# Side-chain replacements in a minibinder against an AsnC/Lrp ligand-binding domain

The target is a transcription regulator AsnC/Lrp ligand binding domain-containing protein from unclassified Candidatus Bathyarchaeota.

Target sequence: MLAFVFVRVETDMGSRVISEISKIEGVREIYELTGDIDIIAKVEAENMDELSKIIFNIREIGGVQGTDTRIVLASLSVEG

Starting binder and first template: MSRRRERRRRRLERRAFFALELLLLQLAMVLKGDPEAVRRAAKAAREADRGRNLRENAEIAKELGKRVADNPEVQKLMRRFQEAVRAWLAAQ

All structures and outcomes described here are model predictions, not experimental results.

## Step 1: Ile25

Isoleucine in place of Leu25, in the binder's first helix, strengthens predicted binding. Leucine rests against target Thr69 and Ile71. Isoleucine also reaches target Met48 and Leu51, so its branching may suit this largely nonpolar patch. Elsewhere, binder Phe18 gains contact with target Phe56, while binder Asp49 and Lys76 each lose a salt bridge. The variant becomes the template.

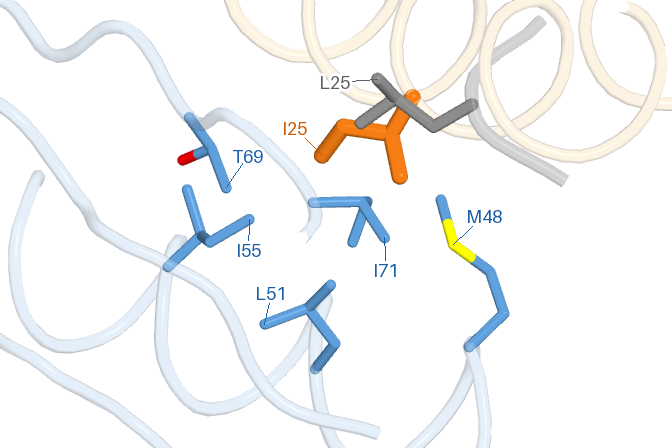
Isoleucine in place of Leu25 near target Met48, Leu51, Thr69 and Ile71, with the old side chain gray, the new one orange and target residues blue. The close-ups each come from a single predicted structure, whose polar contacts are dashed; the text goes by what most predictions agree on, which may be fewer bonds.

## Step 2: Phe21 and Leu25

With phenylalanine in place of Glu21 and leucine in place of Ile25, the variant is predicted to be a much weaker binder. No reliable complex emerges. Binder Glu21 forms a salt bridge with target Arg59 and hydrogen bonds along the strand from Thr67 to Thr69, which phenylalanine cannot supply. Since the starting design accommodates Leu25, position 21 is the likelier cause. The template is unchanged.

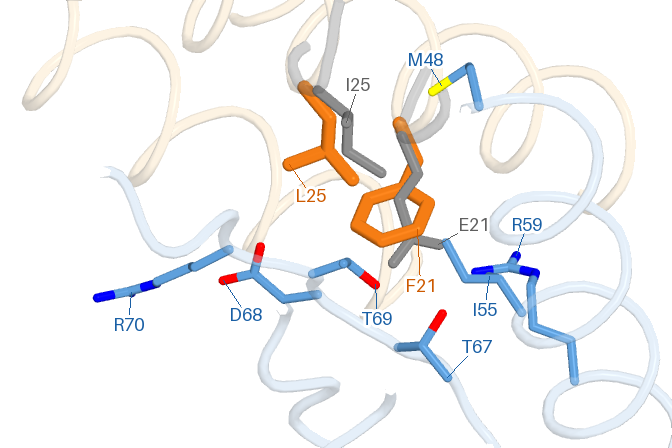
Phe21 and Leu25 laid onto the template's pose, near target Met48, Arg59, Thr67 and Thr69.

## Step 3: Arg21, Tyr49 and Asn50

With arginine in place of Glu21, tyrosine in place of Asp49 and asparagine in place of Arg50, predicted binding falls sharply. The binder's placement becomes uncertain. The old residues, the latter two on its second helix, form salt bridges with target Arg59, Arg8 and Asp36, respectively. Each loses the charge its pairing needs, but their effects cannot be separated. The variant is set aside.

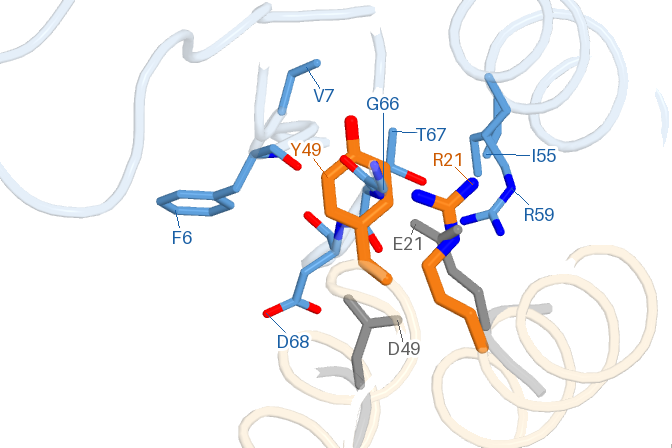
Arg21 and Tyr49 laid onto the template's pose, near target Arg59, Thr67 and Asp68.

## Step 4: Trp26 and Glu49

In the variant with tryptophan in place of Gln26 and glutamate in place of Asp49, predicted recognition of the target is poorer. Tryptophan leans on target Met48, which glutamine only grazes. Glutamate keeps the salt bridge with target Arg8 and adds contact with Thr67 and Asp68. However, binder Glu21 loses packing against target Asp68 and Thr69, and binder Ile25 loses target Leu51. The larger residues may disturb their neighbors' fit. The template stands.

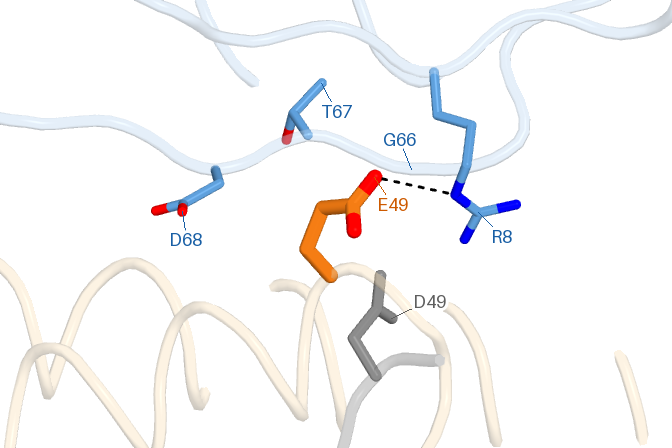
Glutamate in place of Asp49 near target Arg8, Thr67 and Asp68.

## Step 5: Ala23

Alanine in place of Leu23, in the binder's first helix, weakens predicted binding. The pose becomes unreliable, although leucine makes no lasting contact with the target. Interface contacts do not explain this; leucine may support the binder's own fold. Leu23 stays.

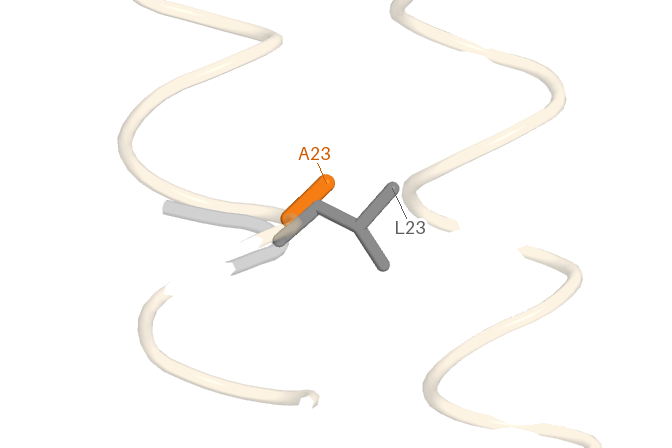
Alanine in place of Leu23, with no target residue close enough to draw.

## Step 6: Leu17, Ala25 and Lys52

With leucine in place of Phe17, alanine in place of Ile25 and lysine in place of Arg52, the variant is predicted to bind about as well as the template. Binder position 17 only brushes target Arg59 in either form, and alanine retains just target Ile71. In a binder loop, Lys52 avoids the like-charge approach of Arg52 to target Arg8. That relief, with new contacts such as binder Met29 against target Leu73, may offset the lost packing. The template is retained.

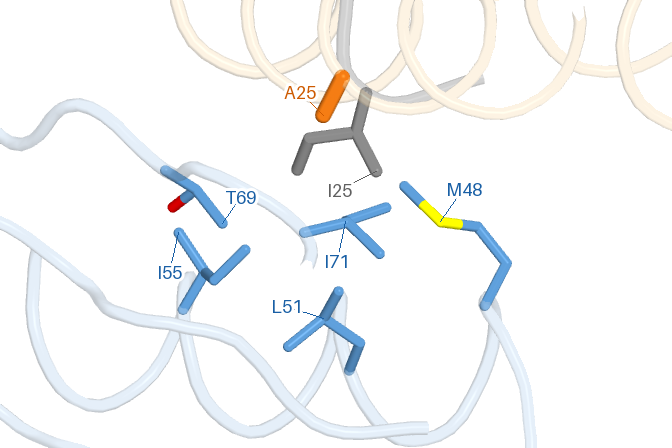
Alanine in place of Ile25 near target Met48, Leu51, Thr69 and Ile71.

## Step 7: Asp14, Lys18 and Trp25

With aspartate in place of Arg14, lysine in place of Phe18 and tryptophan in place of Ile25, predicted binding is greatly reduced. No dependable pose remains. In the template, binder Arg14 makes a backbone hydrogen bond to target Arg59, and Phe18 lies against target Ser52, Ile55, Phe56 and Arg59. Lysine would put a positive charge on that helical face, and tryptophan may crowd the neighboring patch. None is kept.

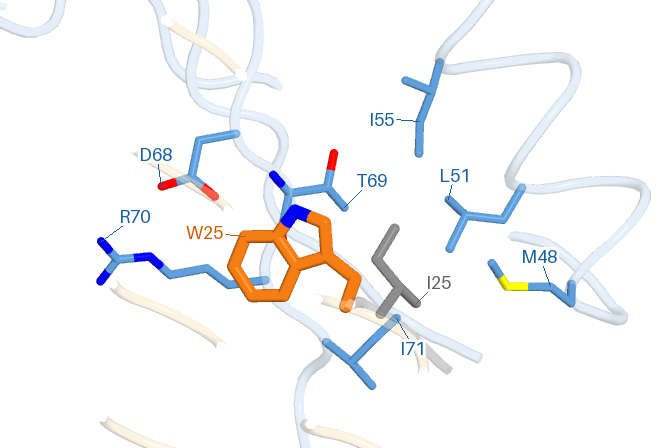
Tryptophan in place of Ile25, laid onto the template's pose near target Met48, Leu51, Thr69 and Ile71.

## Step 8: Ala21

In the variant with alanine in place of Glu21, predicted recognition is far poorer. The model cannot place the binder with confidence. Alanine offers neither a salt bridge to target Arg59 nor side-chain hydrogen bonds to the strand at Thr67 to Thr69. This lone replacement indicates that the current template depends on that polar anchor, and Glu21 stays.

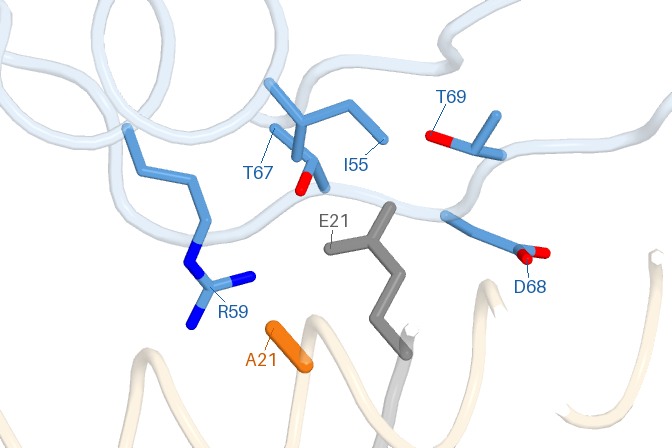
Alanine in place of Glu21, laid onto the template's pose near target Arg59, Thr67, Asp68 and Thr69.

## Step 9: Met22 and Glu49

Methionine in place of Leu22, together with glutamate in place of Asp49, strengthens predicted binding. The flexible methionine, on the first helix, keeps leucine's contacts with target Met48 and Ser52 and extends to Ile55. The longer acid pairs with target Arg59 instead of Arg8. Either may help, though Glu49 also appears in the weaker variant of step 4. Both enter the template.

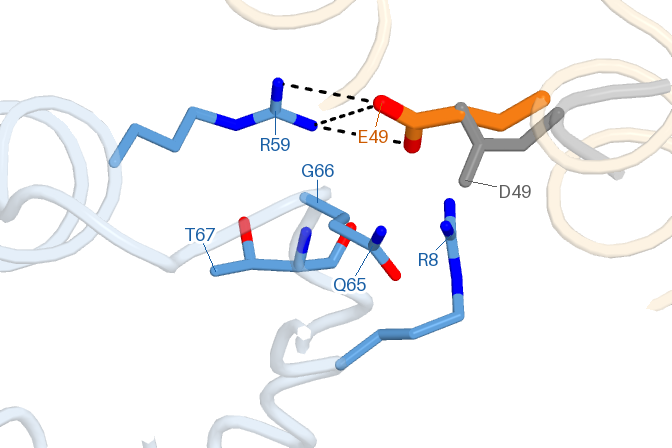
Glutamate in place of Asp49 near target Arg8, Arg59 and Thr67.

## Step 10: Leu38 and Gln77

With leucine in place of Val38 and glutamine in place of Leu77, the variant is a weaker predicted binder. Neither old residue contacts the target consistently. Leu38, on the second helix, meets target Leu73, while Gln77, on the fourth, touches target Met48 and hydrogen-bonds to target Asp49. Binder Glu21, however, loses hydrogen bonds to target Thr67 and the Thr69 backbone, which may outweigh these gains. The template is unchanged.

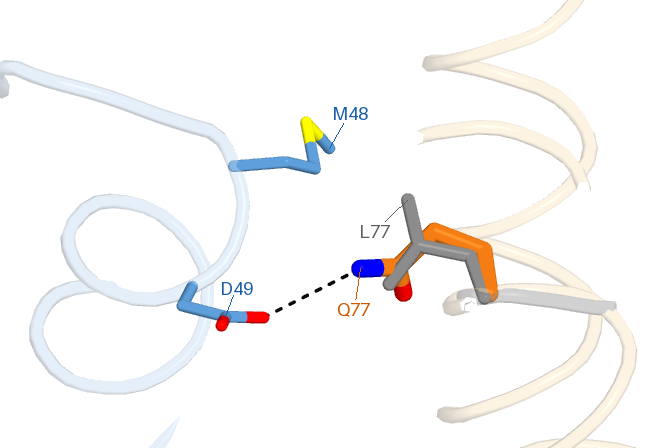
Glutamine in place of Leu77 near target Met48 and Asp49, with the old binder laid onto the new pose.

## Step 11: Val14, Tyr18 and Arg22

With valine in place of Arg14, tyrosine in place of Phe18 and arginine in place of Met22, predicted binding drops steeply. The complex is no longer well defined. Binder Arg14 hardly reaches the target here, whereas Phe18 and Met22 cover the target helix from Met48 to Arg59. Adding a hydroxyl and a charge to this nonpolar contact is a plausible cause. The variant is dropped.

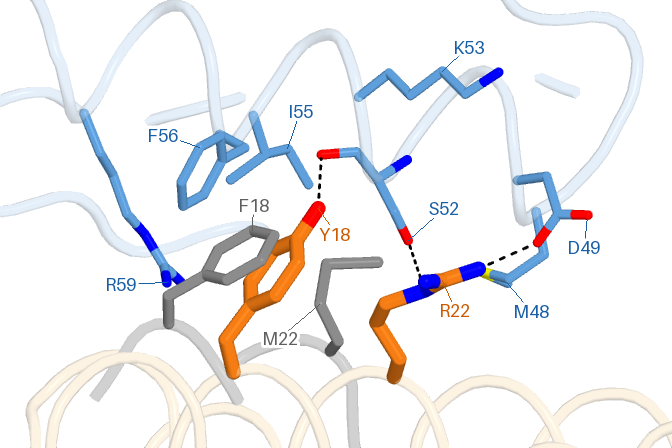
Tyr18 and Arg22 near target Met48, Ser52, Ile55, Phe56 and Arg59.

## Step 12: Gly70 and Gln77

In the variant with glycine in place of Asp70 and glutamine in place of Leu77, predicted recognition is better. Neither the loop position 70 nor position 77 holds a stable target contact before or after, so contacts do not explain the gain. Given step 10, the effect of Gln77 may depend on what accompanies it. Both are carried forward.

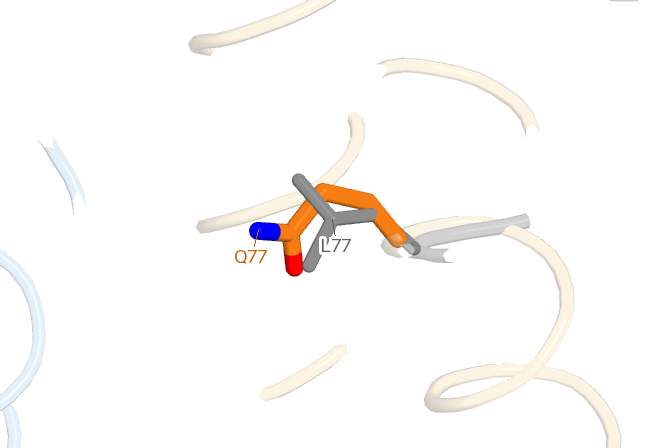
Glutamine in place of Leu77, with no target residue close enough to draw.

## Step 13: Ala21, Asp73 and Lys80

Alanine in place of Glu21, aspartate in place of Glu73 and lysine in place of Arg80 together strengthen predicted binding. On the binder's fourth helix, Asp73 makes no steady target contact, while Lys80 forms a salt bridge with target Asp49, which arginine only skims.

Alanine gives up the Glu21 network, as in step 8, but the binder now carries Glu49. That residue trades its salt bridge with target Arg59 for a backbone hydrogen bond and, in the resulting design, hydrogen-bonds to target Thr67 and Thr69. It appears to take over as the anchor. The variant becomes the template.

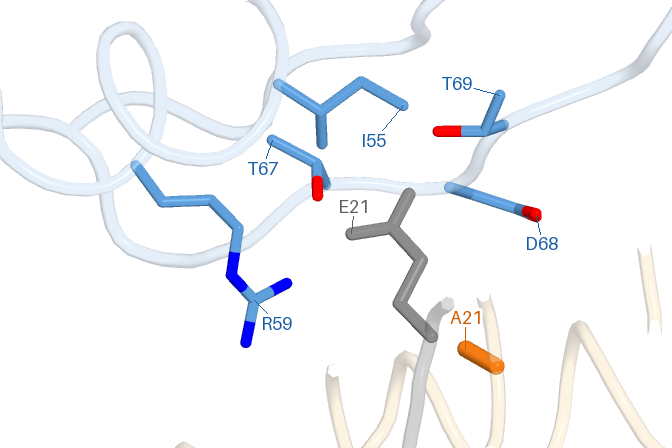
Alanine in place of Glu21 near target Arg59, Thr67, Asp68 and Thr69.

## Step 14: Val49 and Met77

With valine in place of Glu49 and methionine in place of Gln77, the variant is predicted to be a far weaker binder. Its pose is unresolved. Valine cannot reproduce the hydrogen bonds from glutamate's side chain to the target strand. Methionine cannot match the one that Gln77 makes to target Asp49 in this template. Both losses may contribute, and neither replacement is kept.

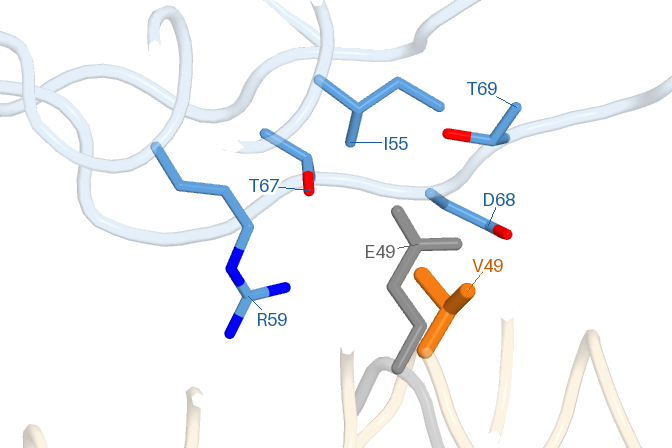
Valine in place of Glu49 near target Arg59, Thr67, Asp68 and Thr69.

## Step 15: Val18 and Asn77

With valine in place of Phe18 and asparagine in place of Gln77, predicted binding is severely reduced. No trustworthy arrangement is found. Both side chains are shorter: valine probably cannot span target Ser52 to Arg59 as the ring does, and asparagine may fall short of target Met48 and Asp49. The template stands.

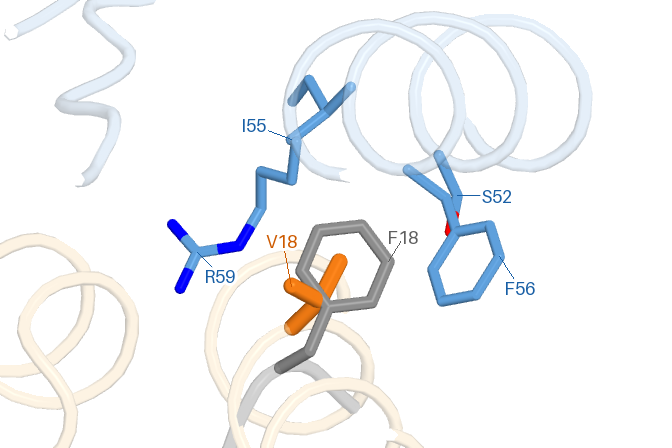
Valine in place of Phe18 near target Ser52, Ile55, Phe56 and Arg59.

## Step 16: Met49

In the variant with methionine in place of Glu49, predicted recognition is much poorer. The binder has no settled position. Methionine has comparable reach but lacks the carboxylate that bonds to target Thr67 and Thr69, suggesting that filling the space is not enough. Glu49 stays.

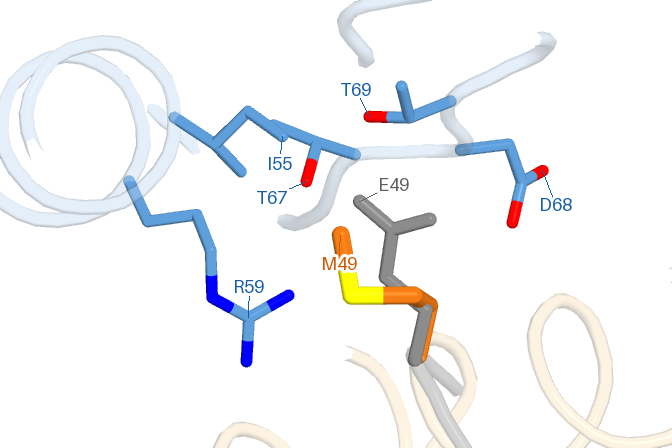
Methionine in place of Glu49 near target Arg59, Thr67, Asp68 and Thr69.

## Step 17: Lys49

Lysine in place of Glu49 greatly weakens predicted binding. The pose is again uncertain. Although glutamate sits near the like charge of target Asp68, reversing the charge does not help. Lysine cannot accept the strand's hydrogen bonds and may be repelled by target Arg59. The template is retained.

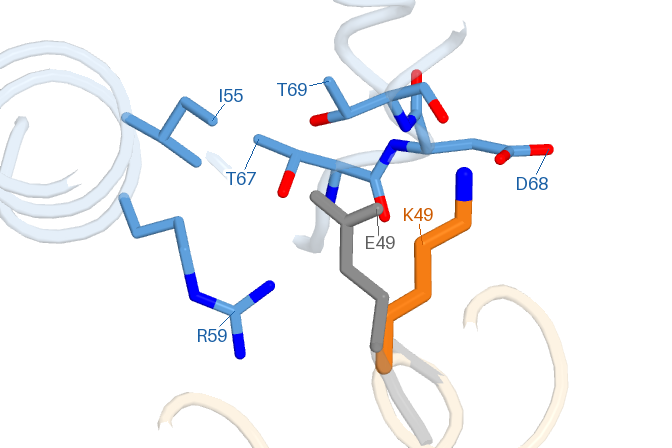
Lysine in place of Glu49, laid onto the template's pose near target Arg59, Thr67, Asp68 and Thr69.

## Step 18: Ile9, Leu15 and Leu25

With isoleucine in place of Arg9, leucine in place of Arg15 and leucine in place of Ile25, the variant is a stronger predicted binder. Binder position 9 has no regular target contact in either form. Leu15 settles against target Phe56, a nonpolar partner that arginine only grazes, and binder Arg11 gains a salt bridge with target Glu60. Leu25 keeps target Thr69 and Ile71 but loses Met48. The gains along the target helix may outweigh that loss, although no replacement is isolated. All three are kept.

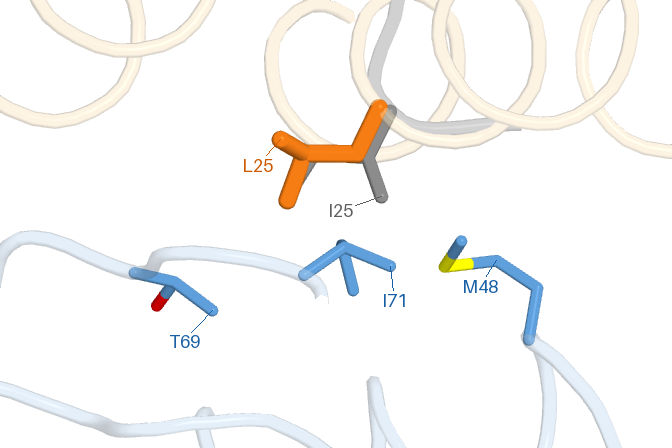
Leucine in place of Ile25 near target Met48, Thr69 and Ile71.

## The resulting design

The variant from step 18 is the best overall, with a confidently modelled interface and far better predicted binding than the starting design.

Final binder: MSRRRERRIRRLERLAFFALAMLLLQLAMVLKGDPEAVRRAAKAAREAERGRNLRENAEIAKELGKRVAGNPDVQKQMRKFQEAVRAWLAAQ

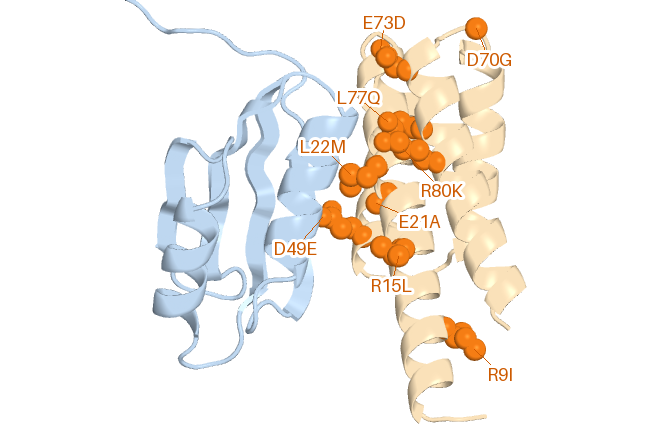
The whole final complex, with the target pale blue, the binder pale orange and side chains that differ from the start as orange spheres.

## What the predictions favor

The predictions favor a nonpolar face on the binder's first helix. Leu15, Phe18 and Met22 cover the target helix from Met48 to Arg59, while Leu25 and Met29 meet the strand around target Ile71. Position 25 accepts leucine or isoleucine, depending on context, and alanine in one combination.

They also favor a glutamate that hydrogen-bonds to target Thr67 and Thr69 beside Arg59, supplied from binder position 21 or 49. Around this core, binder Lys76, Gln77 and Lys80 complement target Asp49, and binder Arg11 pairs with target Glu60.

The clearest thing to avoid is removing the anchoring glutamate without another to take over. Trimming binder Leu23 is also disfavored. Replacing Phe18, charging position 22 or putting tryptophan at 25 accompanies large predicted losses, though each is tested only alongside other replacements.